# Design review: an antibody Fv against an Acinetobacter gerneri SnoaL-like protein

The target was a SnoaL-like domain-containing protein from Acinetobacter gerneri.

Target sequence: MKQFDLKQRAIEFLGLITQGEIQQAYADYAAENMIHHNAYFKGDRESLKNGMLANDQLFPHKIYDVKHVYQDQETVIVHAHLRFEIDDIGMNVIHICRFEQAKIVELWDIGQTIPTEKLNENGVF

Starting Fv: VH: EVQLQQSGTVLARPGASVKMSCEASGYDFDFLAIHWVKQRPGQGLEWIGAIIAPIDLTSYIQKFKGKAKLTAVTSTTSVYMELSSLTNEDSAVYYCTLFDGTSNNDYWGQGTLVTVSA VL: EIVLTQSPVTLSVTPGDSVSLSCRASRDVRNYLHWFQQTSHESPRLLIKYASESVSGIPSRFSGSGSGTDFTLSINSVETEDFGMYFCQQRFYGAKTFGGGTKLEIK

Backbone model:
């Protein structure tokens, strides 16, 4: 029985997306029937993929700095600092990837904009 | 065939605001960005910013942050640019354009002339 | 912010001359560098995409080369309709920056 390193596969998927390799990311890591929960798109795979392609048009070379990765069974949670370009303060983001075999079948993304003045002395990561 | 139709010439006074439109047809604009470009008479091209209308995602070059505001109407294929606090430096032709990242050609609107004078 | 520097600012030539126009980027843009022509009060038209790829409907006398930070547009045997403005544009970064332009004029 083949076991997959799902933490590594989630990081690879999100890395390809943020470096502009969206077609490859979906081909290699996303199930054909993948669904998602991003509120700005229809819930099917292709709608999210097209949204990511559009975002890449405006922000083609994002920086995705992984802070923590957690796994419970087939679900991987990636906590990261996403910057849309080198000088961006960025976003605090969570990506949740549920796998079947080696492919993502369900995806959540949650983000919080990082303010320039932070009241929280512990930071946001 | 893809067409970008822009609104007509605007005459404005210093300190006023102007809002111009760009209507797209013959293309699936759900997830492609509409870009805006400024050209002063006899001058070069300046990229202002872009909008992805369905998700209201905008990007601006620093010079135009606070000067230009890009918006879209969710029920139409129209995007808008508003220029605020107009000065003589804002007198220019403003193009909307669609930059295709594939093998297709770019598409340009005919331009909107803005003239700012006292 | 990335800057594209075009040189020369003006290039005076006789029809039939072969010329090269330079575009230098302040940062690596790989091959995401495009060339435009504007010969009248009309919208710019795309001449070369991705540094060296031909565009349908553009005469073969136009060619592009380069990668990274240094790019060249070549016009082999300039024709009278070629006089006008030439702009480079990078699309590697989020802001789709143009160079300042080169004016190609009759000598």
């Amino acid at each position: 029985m083949k076991q997959f390193d799902l933490k590594q596969r989630a990081i690879e998927f999100l890395g390809l997306i943020t470096q502009g390799e969206i077609q490859q990311a979906y081909a290699d890591y996303a199930a054909e029937n993948m669904i998602h929960h991003n509120a700005y798109f229809k819930g099917d795979r292709e709608s999210l993929k097209n949204g990511m392609l559009a975002n890449d048009q405006l922000f083609p070379h994002k920086i995705y700095d992984v802070k923590h990765v957690y796994q419970d069974q087939e679900t991987v949670i990636v906590h990261a600092h996403l910057r849309f370009e080198i000088d961006d303060i960025g976003m605090n983001v969570i990506h949740i990837c549920r796998f079947e075999q080696a492919k993502i079948v369900e995806l959540w993304d949650i983000g919080q904009t990082i303010p320039t003045e932070k009241l929280n002395e512990n930071g946001v990561f | 065939e893809v067409q970008l139709q822009q609104s007509g010439t605007v005459l404005a006074r210093p300190g006023a605001s102007v809002k111009m439109s760009c209507e797209a047809s013959g293309y699936d604009f759900d997830f492609l960005a509409i870009h805006w470009v400024k050209q002063r008479p006899g001058q070069g091209l300046e990229w202002i910013g872009a909008i992805i209308a369905p998700i209201d995602l905008t990007s601006y070059i620093q010079k135009f942050k606070g000067k230009a505001k890009l918006t879209a109407v969710t029920s139409t294929t129209s995007v808008y640019m508003e220029l605020s606090s107009l000065t003589n430096e804002d007198s220019a032709v403003y193009y909307c354009t669609l930059f295709d990242g594939t093998s297709n050609n770019d598409y340009w609107g005919q331009g909107t002339l803005v003239t700012v004078s006292a | 912010e990335i800057v594209l520097t075009q040189s020369p600012v003006t290039l005076s030539v006789t029809p039939g001359d072969s010329v090269s126009l330079s575009c230098r980027a302040s940062r690596d843009v790989r091959n995401y560098l495009h060339w435009f022509q504007q010969t009248s009060h009309e919208s710019p038209r795309l001449l070369i995409k991705y540094a060296s790829e031909s565009v349908s409907g553009i005469p073969s006398r136009f060619s592009g080369s380069g990668s990274g930070t240094d790019f060249t547009l070549s016009i082999n045997s300039v024709e009278t309709e070629d006089f006008g403005m030439y702009f480079c544009q990078q699309r590697f970064y989020g802001a789709k920056t143009f160079g300042g332009g080169t004016k190609l004029e009759i000598k």

The site lay along a helix running roughly from target S47 to L58, flanked by loops carrying target Y40 and F41 on one side and F59, P60 and H61 on the other. Numbering is sequential along each chain and follows no antibody scheme.

In the starting design, heavy F31 rested on target F41, N50 and G51, and heavy I55 on target Y40 and F41. Heavy A33, I52, L57 and S59 together covered target A54, N55, L58 and F59. Light F92 lay against target H61, and light K96 hydrogen-bonded to the backbone of target Q57.

All structures, and every judgment of a mutation's effect on binding, were computed rather than measured. Each trial was compared with its parent, the best design up to that point.

## 1. Heavy F31Y/A50I

Heavy F31Y/A50I gave a predicted loss and was dropped. In the parent, heavy F31 in CDR-H1 sat against target F41, N50 and G51, while heavy A50 in CDR-H2 only grazed target L58. The variant could not be placed reliably, so its contacts were unknown. The added hydroxyl or the larger, branched isoleucine may have been hard to accommodate, but the trial did not separate them.

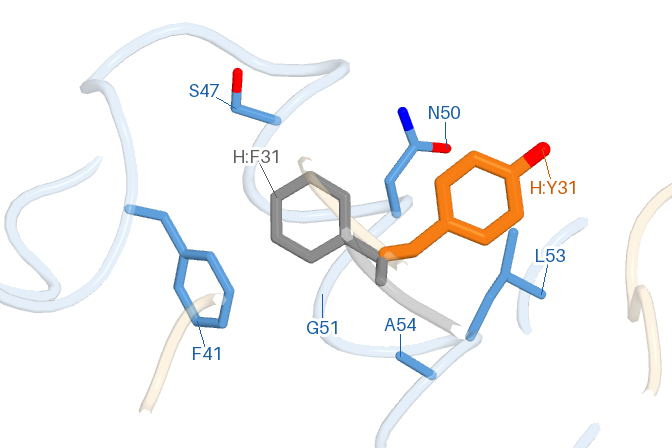
Heavy F31Y near target F41, S47, N50 and G51, with the old side chain gray, the new one orange and target residues blue. In every panel, a dashed line is a polar contact in that particular model; only those that persist from model to model count as bonds in the text.

## 2. Light R27I/F92T

Light R27I/F92T was expected to reduce affinity, so the parent stayed. Light R27 in CDR-L1 had made no consistent contact, whereas light F92 in CDR-L3 had leaned on target H61. The mutations removed a charge and an aromatic ring, but without a dependable model of the complex, neither could be singled out as the cause.

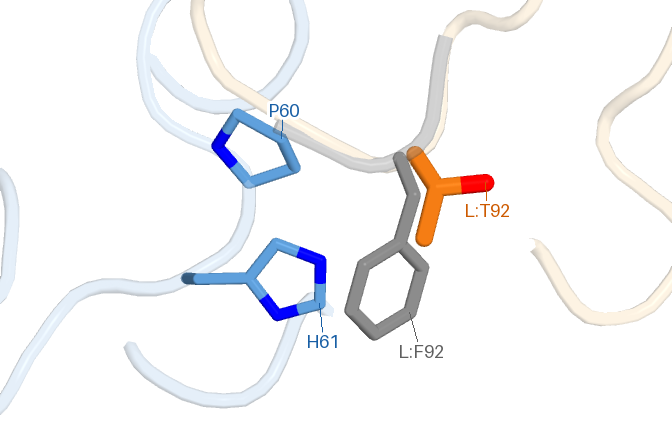
Light F92T beside target P60 and H61.

## 3. Light F92V/G94L

The CDR-L3 pair light F92V/G94L was predicted to destabilize the complex and was set aside. Before mutation, light F92 met target H61, and light G94 lay just within reach of target L58 and P60. No trustworthy binding mode emerged afterward. Replacing glycine with leucine adds bulk and restricts the backbone, which may have crowded this edge of the site, although the valine could also have contributed.

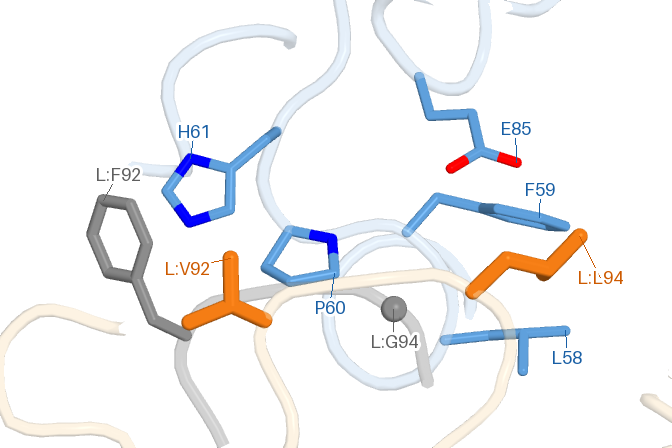
Light F92V/G94L with target L58, F59, P60, H61 and E85.

## 4. Heavy G101V and light G94S

Heavy G101V with light G94S produced a predicted gain and became the parent. Heavy G101 in CDR-H3 had lacked any lasting contact, but valine reached target L53, A54 and Q57, a largely nonpolar patch of helix suited to its methyl groups. Light S94 formed a hydrogen bond to target E85, where glycine had only brushed target L58 and P60.

Heavy F31 also picked up target A54 and heavy F99 picked up target Q57, while heavy A33 lost its packing against target L58. The new packing and the hydrogen bond were both plausible contributors, and neither was tested alone.

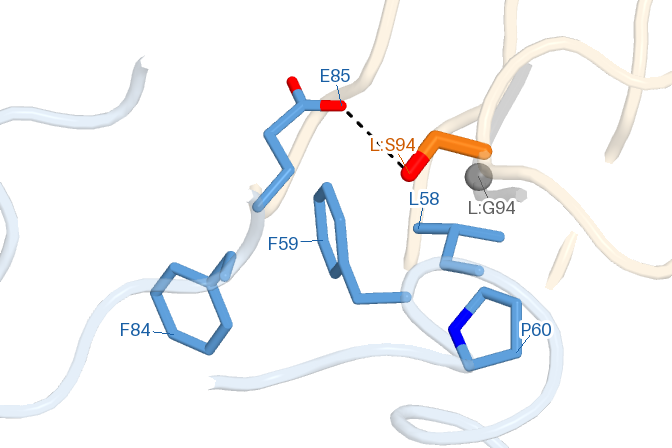
Light G94S among target L58, F59, P60, F84 and E85.

## 5. Heavy F31S/T58I

Heavy F31S/T58I left predicted affinity about the same and was not kept. Serine only skimmed target F41, N50, G51 and A54, which the phenyl ring had covered. Heavy position 58 in CDR-H2 stayed at the margin of target F59, and heavy P54 gained contact with target Y40. The ring at heavy 31 apparently mattered less than its contacts suggested, unless the other changes offset its removal.

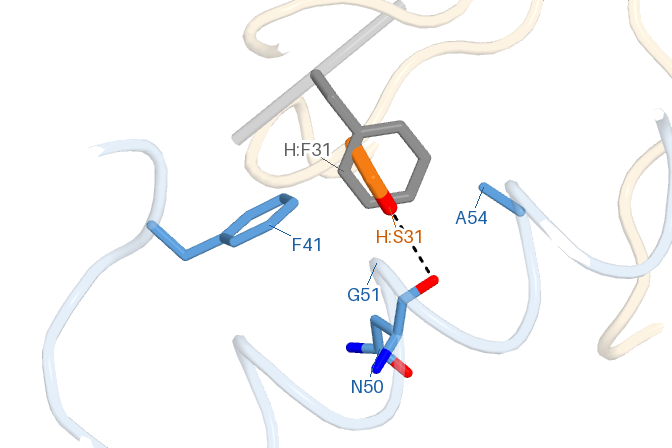
Heavy F31S facing target F41, N50, G51 and A54.

## 6. Heavy F31S and light S94W

Combining heavy F31S with light S94W brought a large predicted loss, and the parent was retained. The variant had no reliable placement, but it gave up the ring covering target F41, N50, G51 and A54 and the hydroxyl bonded to target E85. Because heavy F31S had been tolerated in trial 5, suspicion fell on the tryptophan, which may have been too large for the space serine occupied.

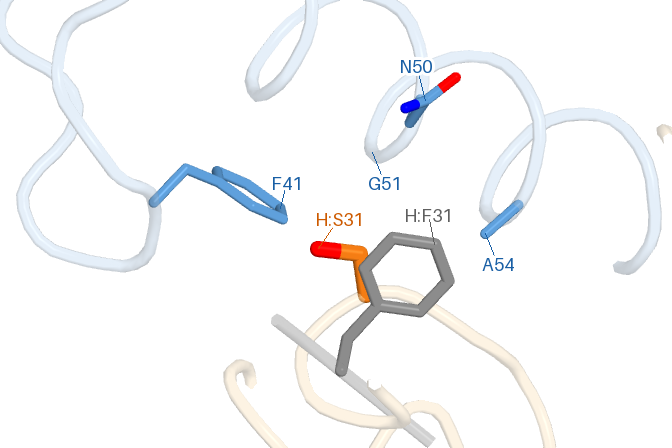
Heavy F31S, overlaid on the parent's pose, with target F41, N50, G51 and A54.

## 7. Heavy A50V/S59L

Heavy A50V/S59L, both in CDR-H2, was predicted to be neutral and was not carried forward. Valine, like alanine, scarcely reached target L58. Leucine lay against target F59, where serine had met both target L58 and F59. Heavy F31 gained target L58 but lost N50 and G51, heavy I52 lost target A54, and light Y32 gained target P60. The extra hydrophobic bulk seemed to redistribute contacts without net benefit.

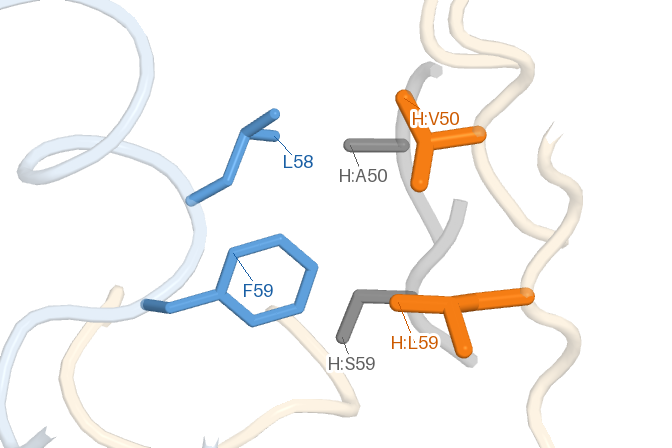
Heavy A50V/S59L next to target L58 and F59.

## 8. Heavy S59I/T102D

With heavy S59I/T102D, affinity was expected to fall, and the pair was discarded. Heavy S59 had rested on target L58 and F59, and heavy T102 in CDR-H3 had lightly touched target N50. The new complex was too uncertain to interpret. Since leucine had been tolerated at heavy 59, size alone was an unlikely cause. Isoleucine's branching near the backbone or aspartate's negative charge could have been responsible.

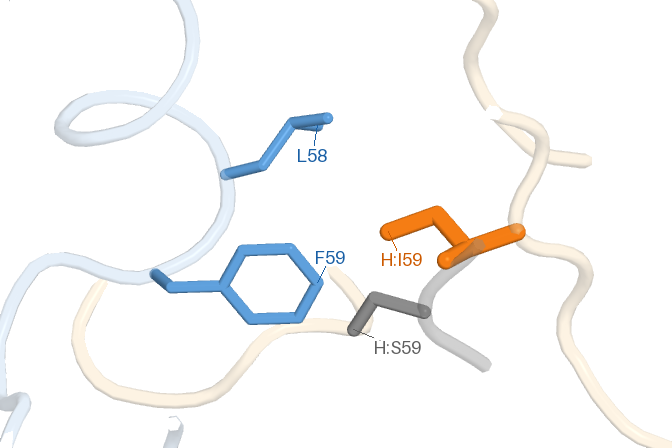
Heavy S59I beside target L58 and F59.

## 9. Heavy A33V

Heavy A33V was predicted to stabilize the complex and joined the parent. Alanine at this CDR-H1 position had made only glancing contact with target Q57, whereas valine packed against target A54 and Q57. Heavy I55 lost its contact with target Y40. As the only mutation, valine could be credited with the predicted gain, probably because its added methyl groups filled space against the helix.

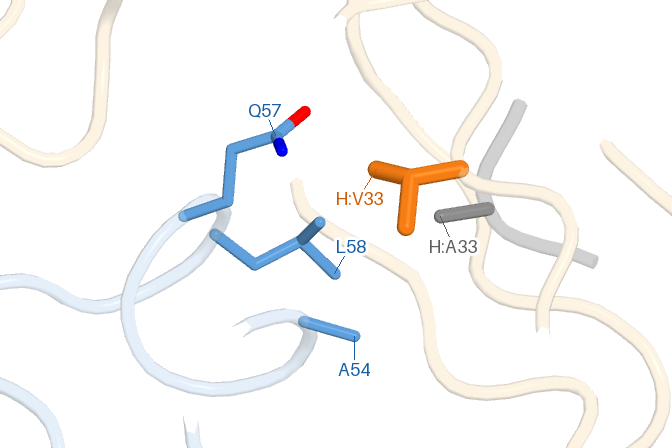
Heavy A33V with target A54, Q57 and L58.

## 10. Light F92M/S94F

Light F92M/S94F led to a predicted loss and went no further. Methionine preserved the contact that light F92 had made with target H61. Phenylalanine at light 94 settled against target F59, giving up serine's hydrogen bond and packing with target E85. An aromatic contact may have been a poor exchange for that polar one. This agreed with the leucine and tryptophan results at light 94, although each came with a second mutation.

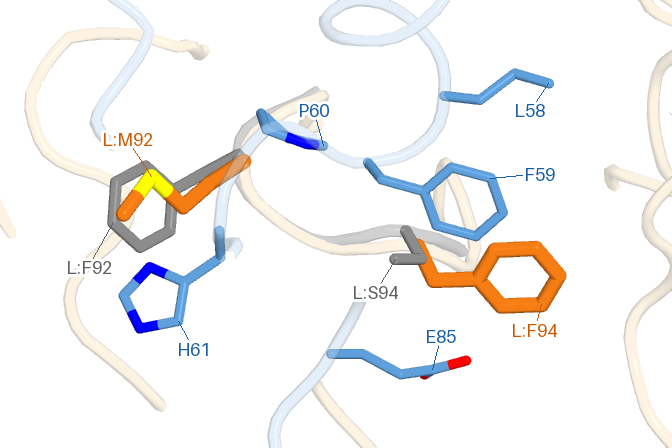
Light F92M/S94F near target L58, F59, P60, H61 and E85.

## 11. Heavy D30E and light K96R

Heavy D30E with light K96R made no appreciable difference to predicted binding, and the parent stood. In CDR-H1, heavy D30 had been on the fringe of target K42, S47 and N50. The longer glutamate hydrogen-bonded to target S47 and N50 and packed against the former. In CDR-L3, arginine lost lysine's hydrogen bonds to the backbone of target Q57 and L58, keeping only a faint contact with Q57. Light S94 also stopped packing against target E85. These effects may have cancelled.

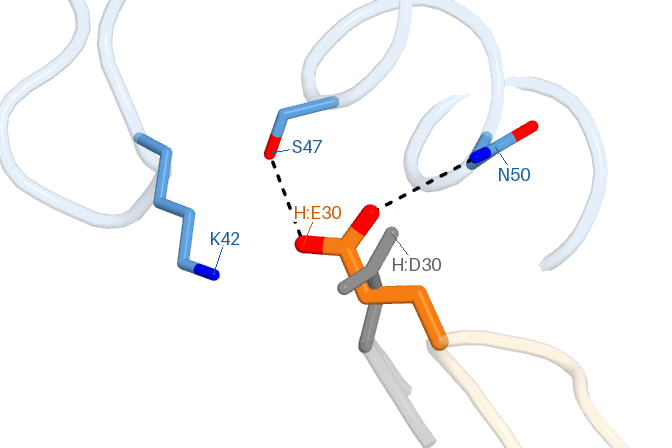
Heavy D30E alongside target K42, S47 and N50.

## 12. Heavy I52L and light F92G

Heavy I52L with light F92G was expected to enhance affinity, and both mutations were carried forward. In CDR-H2, leucine kept isoleucine's contact with target L58 and exchanged target A54 for N55. Glycine at light 92 gave up the packing against target H61, only grazing it and P60.

Elsewhere, heavy F31 gained target S47, heavy V33 gained target L58, and heavy I55 recovered target Y40. Packing was lost between heavy S59 and target L58, and between light S94 and target E85. Leucine's shape or glycine's flexibility may have let the Fv sit better on the helix. Either way, the light 92 ring was dispensable in this combination.

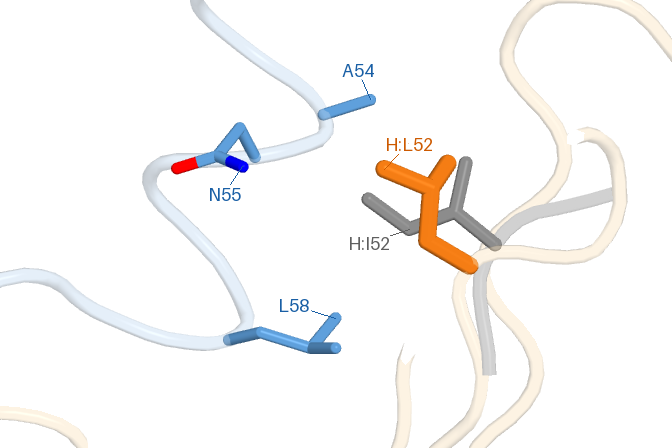
Heavy I52L facing target A54, N55 and L58.

## 13. Light Y32T

Light Y32T was predicted to preserve affinity and was not adopted. The CDR-L1 tyrosine had lain against target P60, while threonine made no persistent contact. Light R30 also lost its hydrogen bond to the backbone of target Q19. The contacts did not explain the neutral result, unless these interactions contributed little.

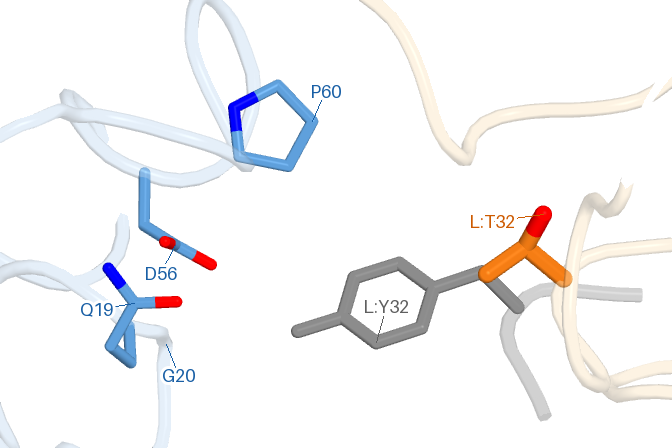
Light Y32T with target Q19, G20, D56 and P60.

## 14. Heavy F31Y and light E53T

Heavy F31Y with light E53T gave neither a predicted gain nor a loss, leaving the parent in place. Tyrosine retained the contacts with target F41, S47, N50 and G51 and added a hydrogen bond to S47. Light position 53 in CDR-L2 had no stable contact before or after. The new bond may only have repaid the cost of taking the hydroxyl out of water. Tyrosine's tolerance here pointed toward heavy A50I as the problem in trial 1, though the parents differed.

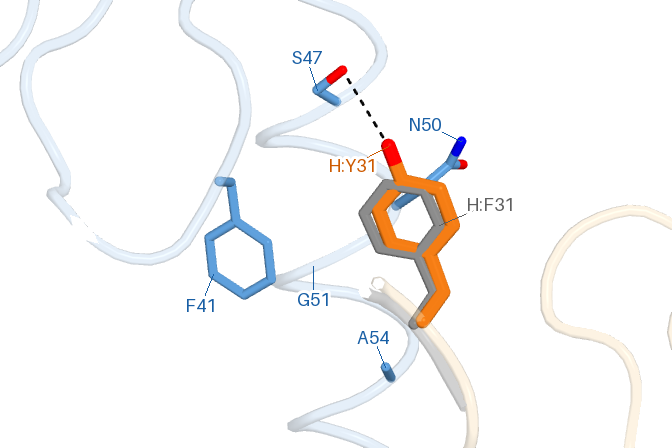
Heavy F31Y among target F41, S47, N50, G51 and A54.

## The final design

The best design came from trial 12 and showed a large predicted gain over the start, with a confidently modelled interface. It carried heavy A33V/I52L/G101V and light F92G/G94S.

Final Fv: VH: EVQLQQSGTVLARPGASVKMSCEASGYDFDFLVIHWVKQRPGQGLEWIGAILAPIDLTSYIQKFKGKAKLTAVTSTTSVYMELSSLTNEDSAVYYCTLFDVTSNNDYWGQGTLVTVSA VL: EIVLTQSPVTLSVTPGDSVSLSCRASRDVRNYLHWFQQTSHESPRLLIKYASESVSGIPSRFSGSGSGTDFTLSINSVETEDFGMYFCQQRGYSAKTFGGGTKLEIK

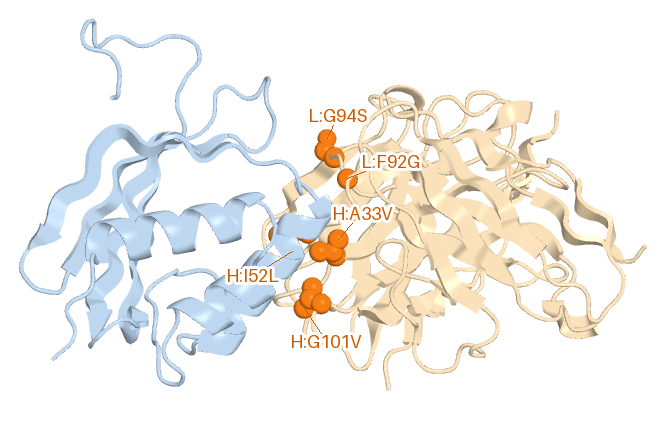
The final complex, with the target pale blue, the binder pale orange and side chains that differ from the start as orange spheres.

## What this target wants from a binder

The predictions favored medium-sized aliphatic side chains along the target helix from N50 to L58, supplied by heavy V33, L52 and V101. Only heavy V33 had its benefit isolated. Around this core, heavy A50, L57 and S59 covered target L58 and F59, and heavy I55 met target Y40. Hydrogen bonds completed the modelled interface: heavy H35 and the heavy F99 backbone to target Q57, light K96 to the backbone of target Q57 and L58, and light S94 to target E85.

At light 94, the predictions favored a small hydrogen-bond donor, and every variant with leucine, phenylalanine or tryptophan there fared worse. They also argued for caution with isoleucine at heavy 50 or 59 and aspartate at heavy 102, although all this evidence came from paired mutations. The flanking rings at heavy 31, light 32 and light 92 could each be removed in at least one variant without predicted cost. At light 92, however, only glycine appeared in a predicted gain, while threonine, valine and methionine accompanied losses. Overall, the predictions favored close aliphatic packing on the helix, with little bulk at light 92 and 94.